# Antibody substitutions at the surface of a Thermococcus Mrr domain protein

The target is a restriction endonuclease type IV Mrr domain-containing protein from Thermococcus.

Target sequence (residues named without a prefix): MEGFKIKIKALTNEIIEISEMMGFKAVKELFTRDGARIDLAILKENEKILAIEFENSYKWIKQRVLYNAIKAHRDGFNRLWIVYPFNNKPLKNSWVGSFIEELGVEIEVVHPKEIGKKLKEFLKSL

Starting antibody Fv (heavy chain H: and light chain L:, each numbered sequentially): VH: EVQLVQSGAEVKKPGSSVKVSCKASGYTGSWGRLSWVRQAPGQGLEWMGEIRKLTGKTYYAQKFQGRVTITADESTSTAYMELSSLRSEDTAVYYCARLGRYGSFALHYWGQGTLVTVSS VL: NFMLTQPHSVSESPGKTVTISCTRSSGSIGSGPVQWYQQRPGSAPTTVIYRNSNRPSGVPDRFSGSIDSSSNSASLTISGLKTEDEADYYCQSYDKSLKAYVFGGGTKLTVL

Predicted complex (target, then binder):
Amino acid sequence: MEGFKIKIKALTNEIIEISEMMGFKAVKELFTRDGARIDLAILKENEKILAIEFENSYKWIKQRVLYNAIKAHRDGFNRLWIVYPFNNKPLKNSWVGSFIEELGVEIEVVHPKEIGKKLKEFLKSL
Amino acid sequence: EVQLVQSGAEVKKPGSSVKVSCKASGYTGSWGRLSWVRQAPGQGLEWMGEIRKLTGKTYYAQKFQGRVTITADESTSTAYMELSSLRSEDTAVYYCARLGRYGSFALHYWGQGTLVTVSS
Amino acid sequence: NFMLTQPHSVSESPGKTVTISCTRSSGSIGSGPVQWYQQRPGSAPTTVIYRNSNRPSGVPDRFSGSIDSSSNSASLTISGLKTEDEADYYCQSYDKSLKAYVFGGGTKLTVL
């Protein structure tokens, strides 16, 4: 696959701006109690609303998403977005996807181009 | 906001099939997991099955295995539940319900319900 | 493959406290998060408790949930009971082995 690169700084700023405009807090590089790192977290007061992880590579994507799902679960997030610029569906018909579903974390794979619209829609639903 | 709008009430004869639709609007990107739950008159809630967007897999309650088929059309944000070999005991309100903002196997968003009456 | 058992009905006076039980037949109550739904006649259910003890936004704090490992049950407690609380209440959990959602039989709450 050709290299689609997520412009992580620009996208992070867009996510922060949308979140704060709508009354939520965005935290970059949220460290978990066990020393792992979540790329971006959306919070409201004491509630963990959304964890966001940027994945610029399709290589080892199942293993990367599994690790991200476990991080989110262990840190108390019930929702995780994987920002992924490729068109394939990395977890469809996979045992890794099935395992992640049983953690109880709701995962979405979101294209960088759709993140702004999806974030606004999601935060409005809260 | 998320809304689930179901197809209208149906009257069916024993032995036939019914297909109920559930169209999502608003935040449709968290379709995630969509369940069908039925409720016979004066009775409790009964889970029928779930379609999961992430893996594309479906899961059915053992009671309905072989008679129920749950599908989705992502281009129209519409899910379907088809129940075959209908009996009078299948008379019920059929709800679609979705996991939502709370995760953790909680059905947060519910459609308005579709009454299916099975009579001769 | 477990069942959730609720009392068929409960009643209590306004201002008082009611507790609705939800007993799991096999396996630990703690092995899956428990939700509680309120259903008024002619309406779809709405969530009043999720993940054992959490309230969705807009649910009054007089609604509370808990689990008890010794009795292998969950409880919905409604304090300061109001006539508008009259409804059917369902507990729900998840069976990981069957990948199935499990509902309790429901409890009709009457406020007299």
């Amino acid at each position: 696959m050709e290299g689609f690169k997520i412009k992580i700084k620009a996208l992070t700023n867009e996510i922060i701006e949308i979140s704060e405009m709508m009354g939520f807090k965005a935290v970059k590089e949220l460290f978990t109690r066990d020393g792992a790192r979540i790329d971006l977290a959306i919070l409201k007061e004491n509630e963990k609303i959304l964890a966001i992880e940027f994945e610029n590579s399709y290589k080892w994507i199942k293993q990367r998403v599994l690790y991200n799902a476990i991080k989110a679960h262990r840190d108390g997030f019930n929702r995780l977005w994987i920002v992924y610029p490729f068109n394939n569906k990395p977890l469809k018909n996979s045992w890794v996807g099935s395992f992640i579903e049983e953690l109880g974390v709701e995962i979405e794979v979101v294209h960088p181009k759709e993140i702004g619209k999806k974030l606004k829609e999601f935060l409005k639903s809260l | 906001e998320v809304q689930l709008v179901q197809s209208g009430a149906e009257v069916k004869k024993p032995g036939s099939s019914v297909k109920v639709s559930c169209k999502a609007s608003g935040y449709t990107g968290s379709w995630g997991r969509l369940s069908w739950v039925r409720q016979a008159p004066g009775q409790g809630l009964e889970w029928m099955g779930e379609i999961r967007k992430l893996t594309g897999k479906t899961y059915y309650a053992q009671k309905f295995q072989g008679r129920v088929t749950i599908t989705a059309d992502e281009s129209t944000s519409t899910a379907y539940m088809e129940l075959s070999s209908l009996r009078s005991e299948d008379t019920a309100v059929y709800y679609c319900a979705r996991l939502g903002r709370y995760g953790s196997f909680a059905l947060h968003y519910w459609g308005q319900g579709t009454l299916v009456t099975v009579s001769s | 493959n477990f069942m959730l058992t609720q009392p068929h009905s409960v009643s209590e006076s306004p201002g008082k406290t009611v507790t609705i039980s939800c007993t799991r037949s096999s396996g630990s109550i703690g092995s899956g998060p428990v939700q509680w739904y309120q259903q008024r006649p002619g309406s779809a259910p709405t969530t009043v408790i999720y993940r054992n003890s959490n309230r969705p936004s807009g649910v009054p704090d007089r609604f509370s949930g808990s689990i008890d490992s010794s009795s292998n049950s969950a409880s919905l407690t409604i304090s300061g009971l109001k006539t508008e609380d009259e409804a059917d209440y369902y507990c729900q959990s998840y069976d990981k082995s069957l990948k199935a959602y499990v509902f309790g039989g429901g409890t009709k709450l009457t406020v007299l």

All structures here are computed, so every effect on binding is a prediction rather than a measurement.

## CDR-H2 and CDR-L3

H:Arg52 forms salt bridges with Glu101 and Glu102 on a target helix, and L:Lys99 rests against Glu102. How would binding shift with H:Arg52Tyr + L:Lys99Gln?

It would likely weaken, so the starting design remains the reference, the best design so far. The tyrosine still lies against Glu101 but forms no salt bridge, and the glutamine only grazes the helix. Removing two positive charges probably suits this acidic patch poorly.

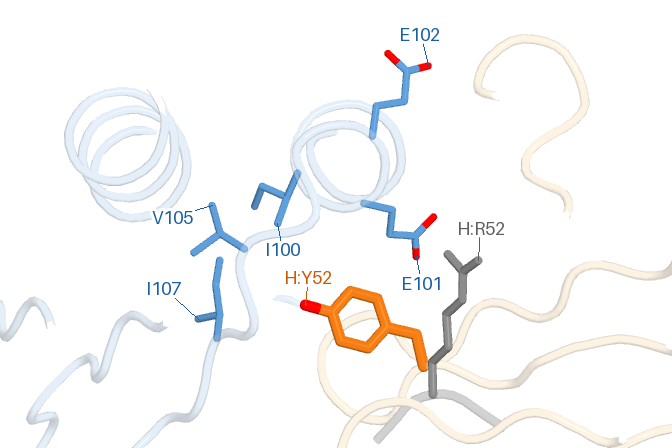
H:Arg52Tyr near Glu101 and Glu102, with the old side chain gray, the new one orange and target residues blue. Only one of the repeated predictions is pictured each time, with dashes for its possible hydrogen bonds; the text counts only contacts that most of the models share.

## The heavy-chain loops

In CDR-H1, H:Gly29 brushes Glu108 and Lys118, while H:Trp31 brushes Glu106. Does H:Gly29Ser + H:Trp31Tyr improve the fit?

Yes, predicted binding improves, and this becomes the reference. Neither new residue holds a steady target contact, though H:Lys57 now leans on Asn93. The contacts offer no clear explanation.

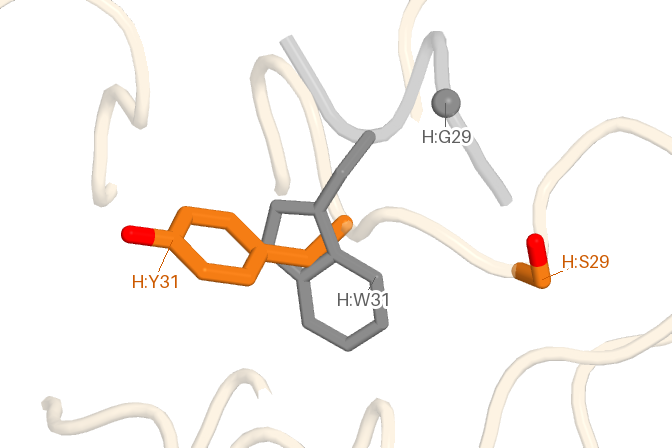
H:Gly29Ser + H:Trp31Tyr, with the old binder laid onto the new pose and no target residue close enough to draw.

H:Tyr59 in CDR-H2 lightly touches Ser98 and Glu101, and H:Gly103 in CDR-H3 skims Asn78 and Gly104. Is H:Tyr59Asn + H:Gly103Asn bad news for binding?

Yes, the prediction is far worse. No reliable pose emerges, so there are no new contacts to interpret. CDR-H3 may need glycine's flexibility, but either substitution could be responsible.

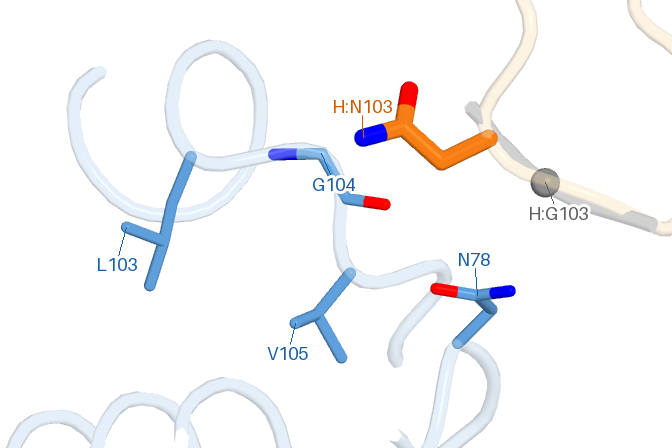
H:Gly103Asn beside target residues Asn78, Leu103, Gly104 and Val105.

H:Gly56 in CDR-H2 has no stable partner, while H:Arg101 in CDR-H3 touches Leu126 and hydrogen-bonds to the Ser125 backbone. What would H:Gly56Asp + H:Arg101Pro do to binding?

It would probably strengthen it, and both substitutions join the reference. The aspartate forms salt bridges with Lys89 and Lys92 in a target loop, and the H:Lys53 backbone gains a hydrogen bond to Lys89. The proline only skims Arg79, Phe122 and Leu126. Charge pairing is a plausible cause, though proline may also stiffen its loop.

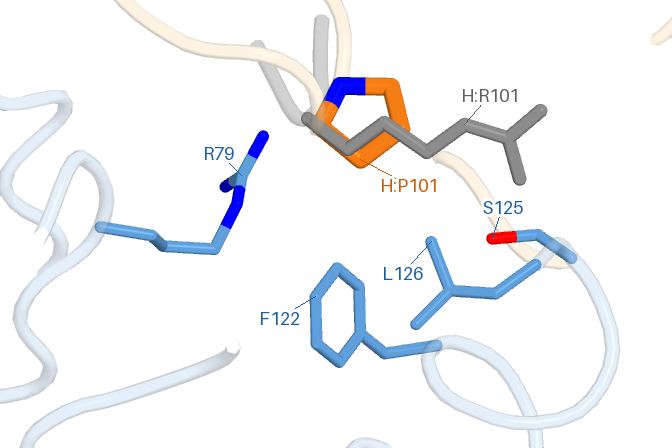
H:Arg101Pro among Arg79, Phe122, Ser125 and Leu126.

With H:Asp56 bridging those lysines and L:Lys96 in CDR-L3 just reaching Glu102, does H:Asp56Gly + L:Lys96Ser improve complementarity?

No, modelled binding worsens, and the reference stands. Both salt bridges vanish, while the serine grazes Glu102 much as the lysine did. This supports a role for the aspartate, without fully isolating it.

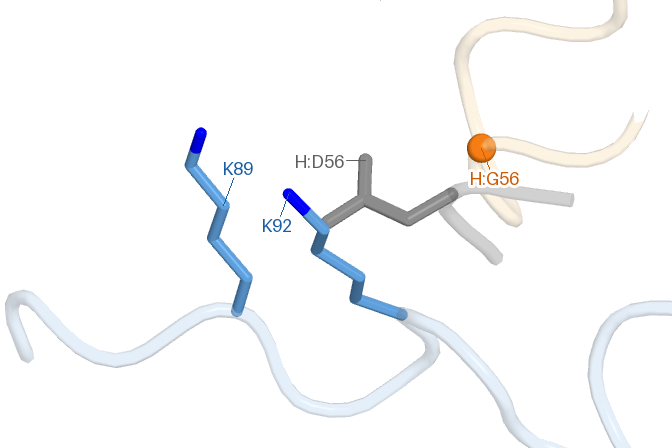
H:Asp56Gly facing Lys89 and Lys92.

## Around the target's acidic helix

H:Thr55 shares a backbone hydrogen bond with Asn93, sits against Gly97 and hydrogen-bonds to Glu101. Nearby, H:Lys57 touches Asn93 and bonds to Ser98. Would H:Thr55Asn + H:Lys57Tyr hurt binding?

Yes, it is predicted to, and neither is kept. The asparagine retains the Asn93 bond and adds others to Ser94 and Ser98, while the tyrosine lies along Asn93 to Trp95. However, position 55 lets go of Glu101, and H:Arg33 loses its bond to that residue's backbone. The new contacts apparently cannot compensate.

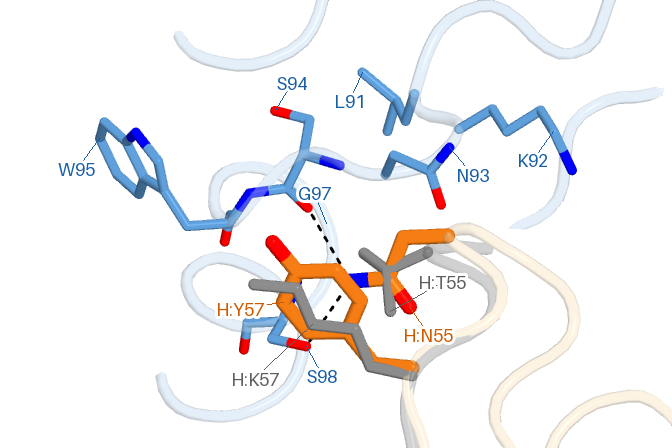
H:Thr55Asn + H:Lys57Tyr alongside Asn93, Ser94, Trp95 and Ser98.

H:Arg52 pairs with both helix glutamates, whereas H:Tyr109 in CDR-H3 makes no lasting target contact. How would binding respond to H:Arg52Gln + H:Tyr109Ser?

It would likely weaken sharply, leaving the reference unchanged. Glutamine hydrogen-bonds to Glu101, the serine stays out of contact, and H:Thr55 loses its hold on Gly97 and Glu101. A neutral hydrogen bond seems a poor replacement for two salt bridges, though the tyrosine may also matter within the antibody.

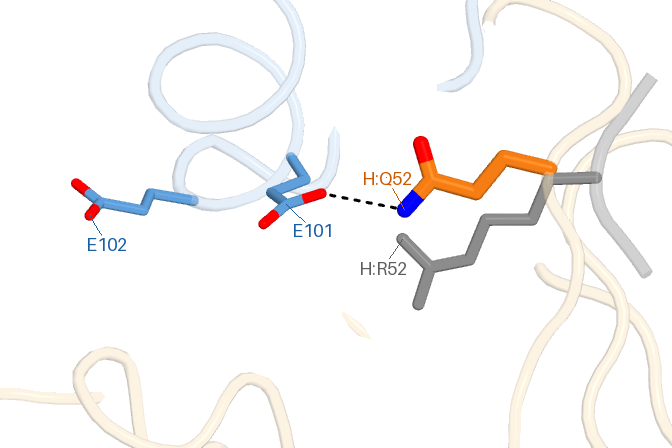
H:Arg52Gln opposite Glu101 and Glu102.

Does H:Arg52Glu + H:Ser104Gly, replacing the same arginine and a CDR-H3 serine that grazes target Gly104, make a better match?

No, computed binding worsens, and the pair is dropped. The antibody shifts, leaving the new glutamate in faint contact with Gly97 and Ser98 and the glycine just reaching Glu101. Repulsion between H:Glu52 and the helix glutamates is a likely contributor.

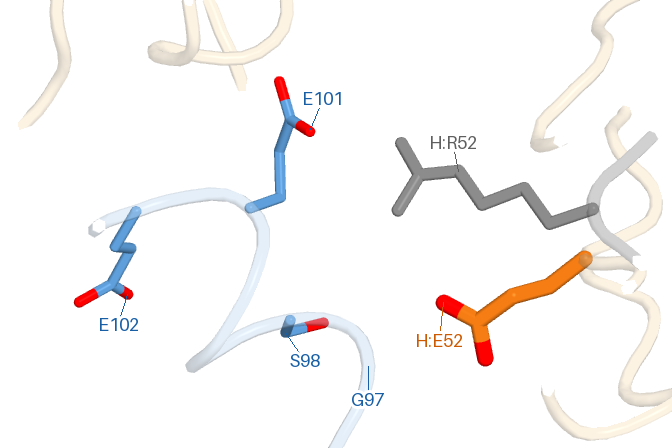
H:Arg52Glu with Gly97, Ser98, Glu101 and Glu102.

## Across the heavy-chain face

The backbone of H:Lys53 in CDR-H2 hydrogen-bonds to Lys89, and H:Ser104 only brushes target Gly104. Is H:Lys53Leu + H:Ser104Pro bad news?

Yes, predicted binding is much worse, and the reference holds. The leucine's backbone bonds to Lys92 and the proline settles against Asn78 and Gly104. But the pose moves, breaking the H:Thr55 bond to Asn93 and the H:Asp56 bridge to Lys89. The new packing seems to come at the expense of CDR-H2's placement.

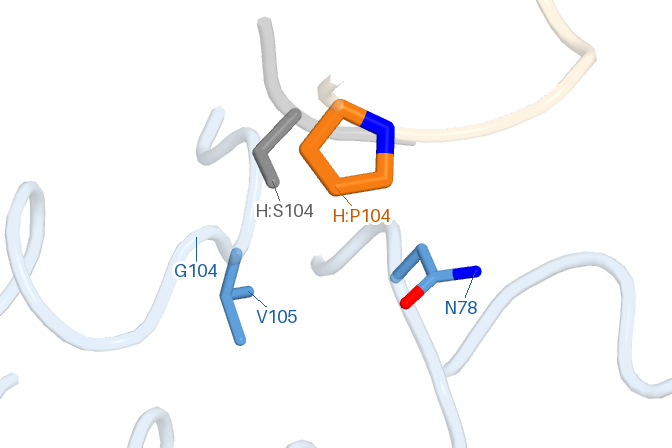
H:Ser104Pro next to target residues Asn78, Gly104 and Val105.

H:Arg33 in CDR-H1 hydrogen-bonds to the Glu101 backbone, and H:Tyr102 in CDR-H3 skims Asn78. How would binding change with H:Arg33Asn + H:Tyr102Asn?

It would probably fall steeply, so neither is carried forward. In a shifted pose, H:Asn33 has no steady partner, H:Asn102 grazes Arg79 and Leu126, and H:Arg52 loses its bridge to Glu102. Asparagine may be too short to reach the helix from position 33.

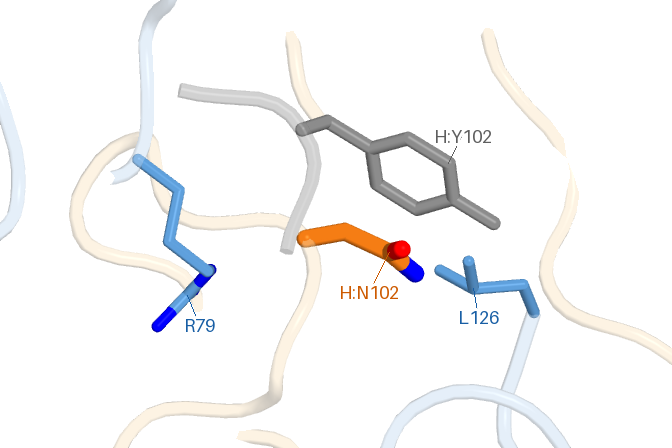
H:Tyr102Asn near Arg79 and Leu126.

H:Arg52 and H:Asp56 form salt bridges with the glutamate pair and the lysine pair, respectively. Does H:Arg52Gly + H:Asp56Tyr improve the interface?

No, expected binding is far worse, and the reference stays. The variant cannot be placed on the target with confidence, plausibly because both charged anchors disappear together.

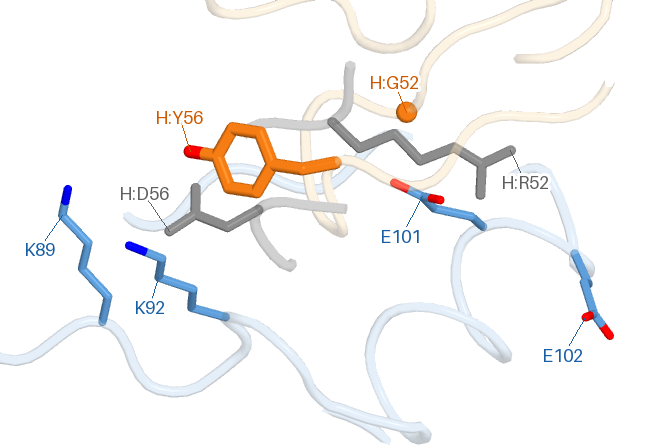
H:Arg52Gly + H:Asp56Tyr with Lys89, Lys92, Glu101 and Glu102.

H:Arg33 holds the Glu101 backbone, while H:Gly103 lightly touches Asn78 and Gly104. Would H:Arg33Pro + H:Gly103Ser harm binding?

Yes, the predicted loss is large, and both are discarded. Again there is no dependable pose. Proline cannot donate arginine's hydrogen bond, and either substitution might distort its loop.

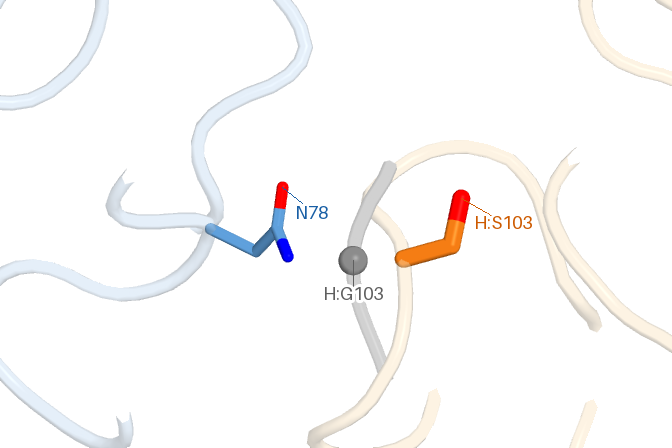
H:Gly103Ser near Asn78, with the variant laid onto the reference's pose.

## Helix and strand contacts

H:Thr55 contacts Asn93, Gly97 and Glu101. Over the target's strands, H:Arg98 in CDR-H3 forms a salt bridge with Glu108 but lies near the similarly charged Arg79. How would binding shift with H:Thr55Phe + H:Arg98Tyr?

It would likely weaken greatly, so the reference is retained. Phenylalanine keeps the Asn93 backbone bond and packs against Leu91, Gly97, Ile100 and Glu101, while the tyrosine finds no stable contact. The pose shifts, costing the H:Arg33 hydrogen bond and the H:Arg52 bridge to Glu102. The larger side chain at position 55 may displace the antibody, though losing the Glu108 bridge could contribute.

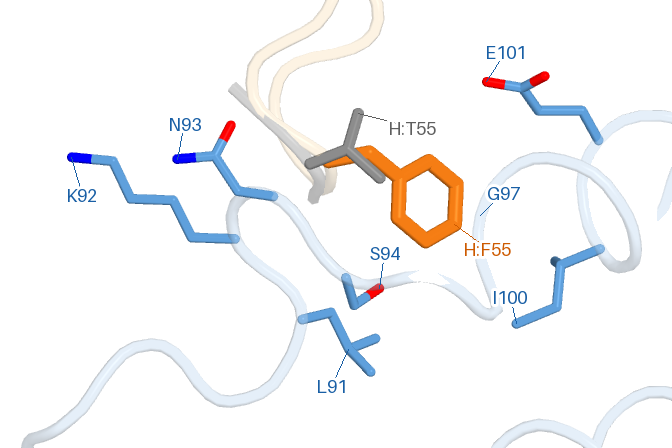
H:Thr55Phe among Leu91, Asn93, Gly97, Ile100 and Glu101.

H:Ser30 in CDR-H1 has no steady target contact, and H:Leu99 in CDR-H3 just reaches Glu106 on a strand. Does H:Ser30Thr + H:Leu99Thr improve complementarity?

Yes, predicted binding improves, giving a new reference. H:Thr99 hydrogen-bonds to Glu106, while H:Thr30 still lacks a partner. H:Phe105 moves its packing from Glu102 to Leu103, and H:Arg98 loses its Glu108 bridge. A hydroxyl probably suits Glu106 better than leucine's hydrocarbon does, although the two substitutions are not tested separately.

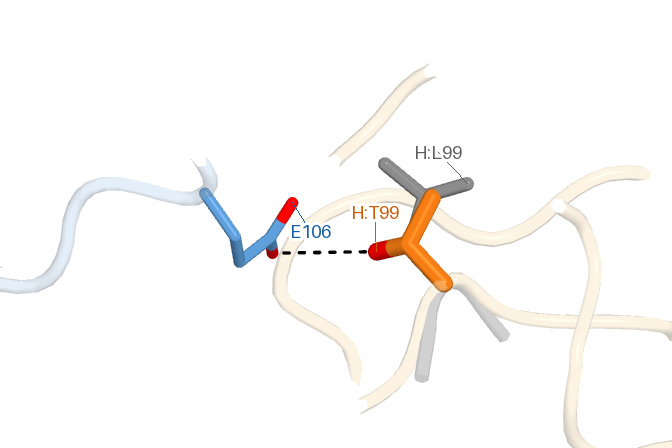
H:Leu99Thr beside Glu106.

## The whole interface

The best design carries H:Gly29Ser + H:Ser30Thr + H:Trp31Tyr + H:Gly56Asp + H:Leu99Thr + H:Arg101Pro. Its interface is confidently modelled, and it is predicted to bind far better than the starting antibody.

Final sequence: VH: EVQLVQSGAEVKKPGSSVKVSCKASGYTSTYGRLSWVRQAPGQGLEWMGEIRKLTDKTYYAQKFQGRVTITADESTSTAYMELSSLRSEDTAVYYCARTGPYGSFALHYWGQGTLVTVSS VL: NFMLTQPHSVSESPGKTVTISCTRSSGSIGSGPVQWYQQRPGSAPTTVIYRNSNRPSGVPDRFSGSIDSSSNSASLTISGLKTEDEADYYCQSYDKSLKAYVFGGGTKLTVL

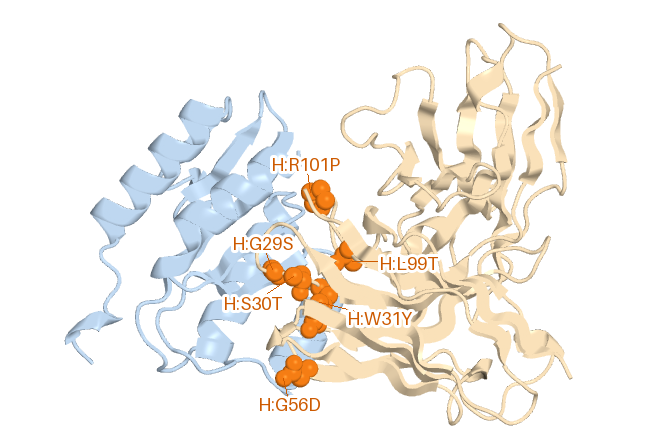
The final complex, with the target pale blue, the binder pale orange and side chains that differ from the start as orange spheres.

Because substitutions come in pairs, lessons about single positions are inferences. Most consistently, the predictions favor matching charges in CDR-H2: arginine at H:52 for Glu101 and Glu102, and aspartate at H:56 for Lys89 and Lys92. They also favor a long hydrogen-bond donor at H:33, and small, polar threonines at H:55 and H:99, facing Glu101 and Glu106.

Nonpolar contacts complete the modelled interface. H:Leu54 sits against Leu91, Ile100 and Ile107, H:Tyr27 and H:Pro101 meet Phe122, and H:Phe105 covers Leu103. The light chain adds polar contacts, from L:Arg51 to Asn78 and from L:Tyr94 and L:Lys99 to Glu102.

The predictions argue against neutralizing or reversing the CDR-H2 anchors, enlarging H:Thr55 or replacing H:Gly103. They favor new contacts that leave the existing hold on the acidic helix and lysine loop intact.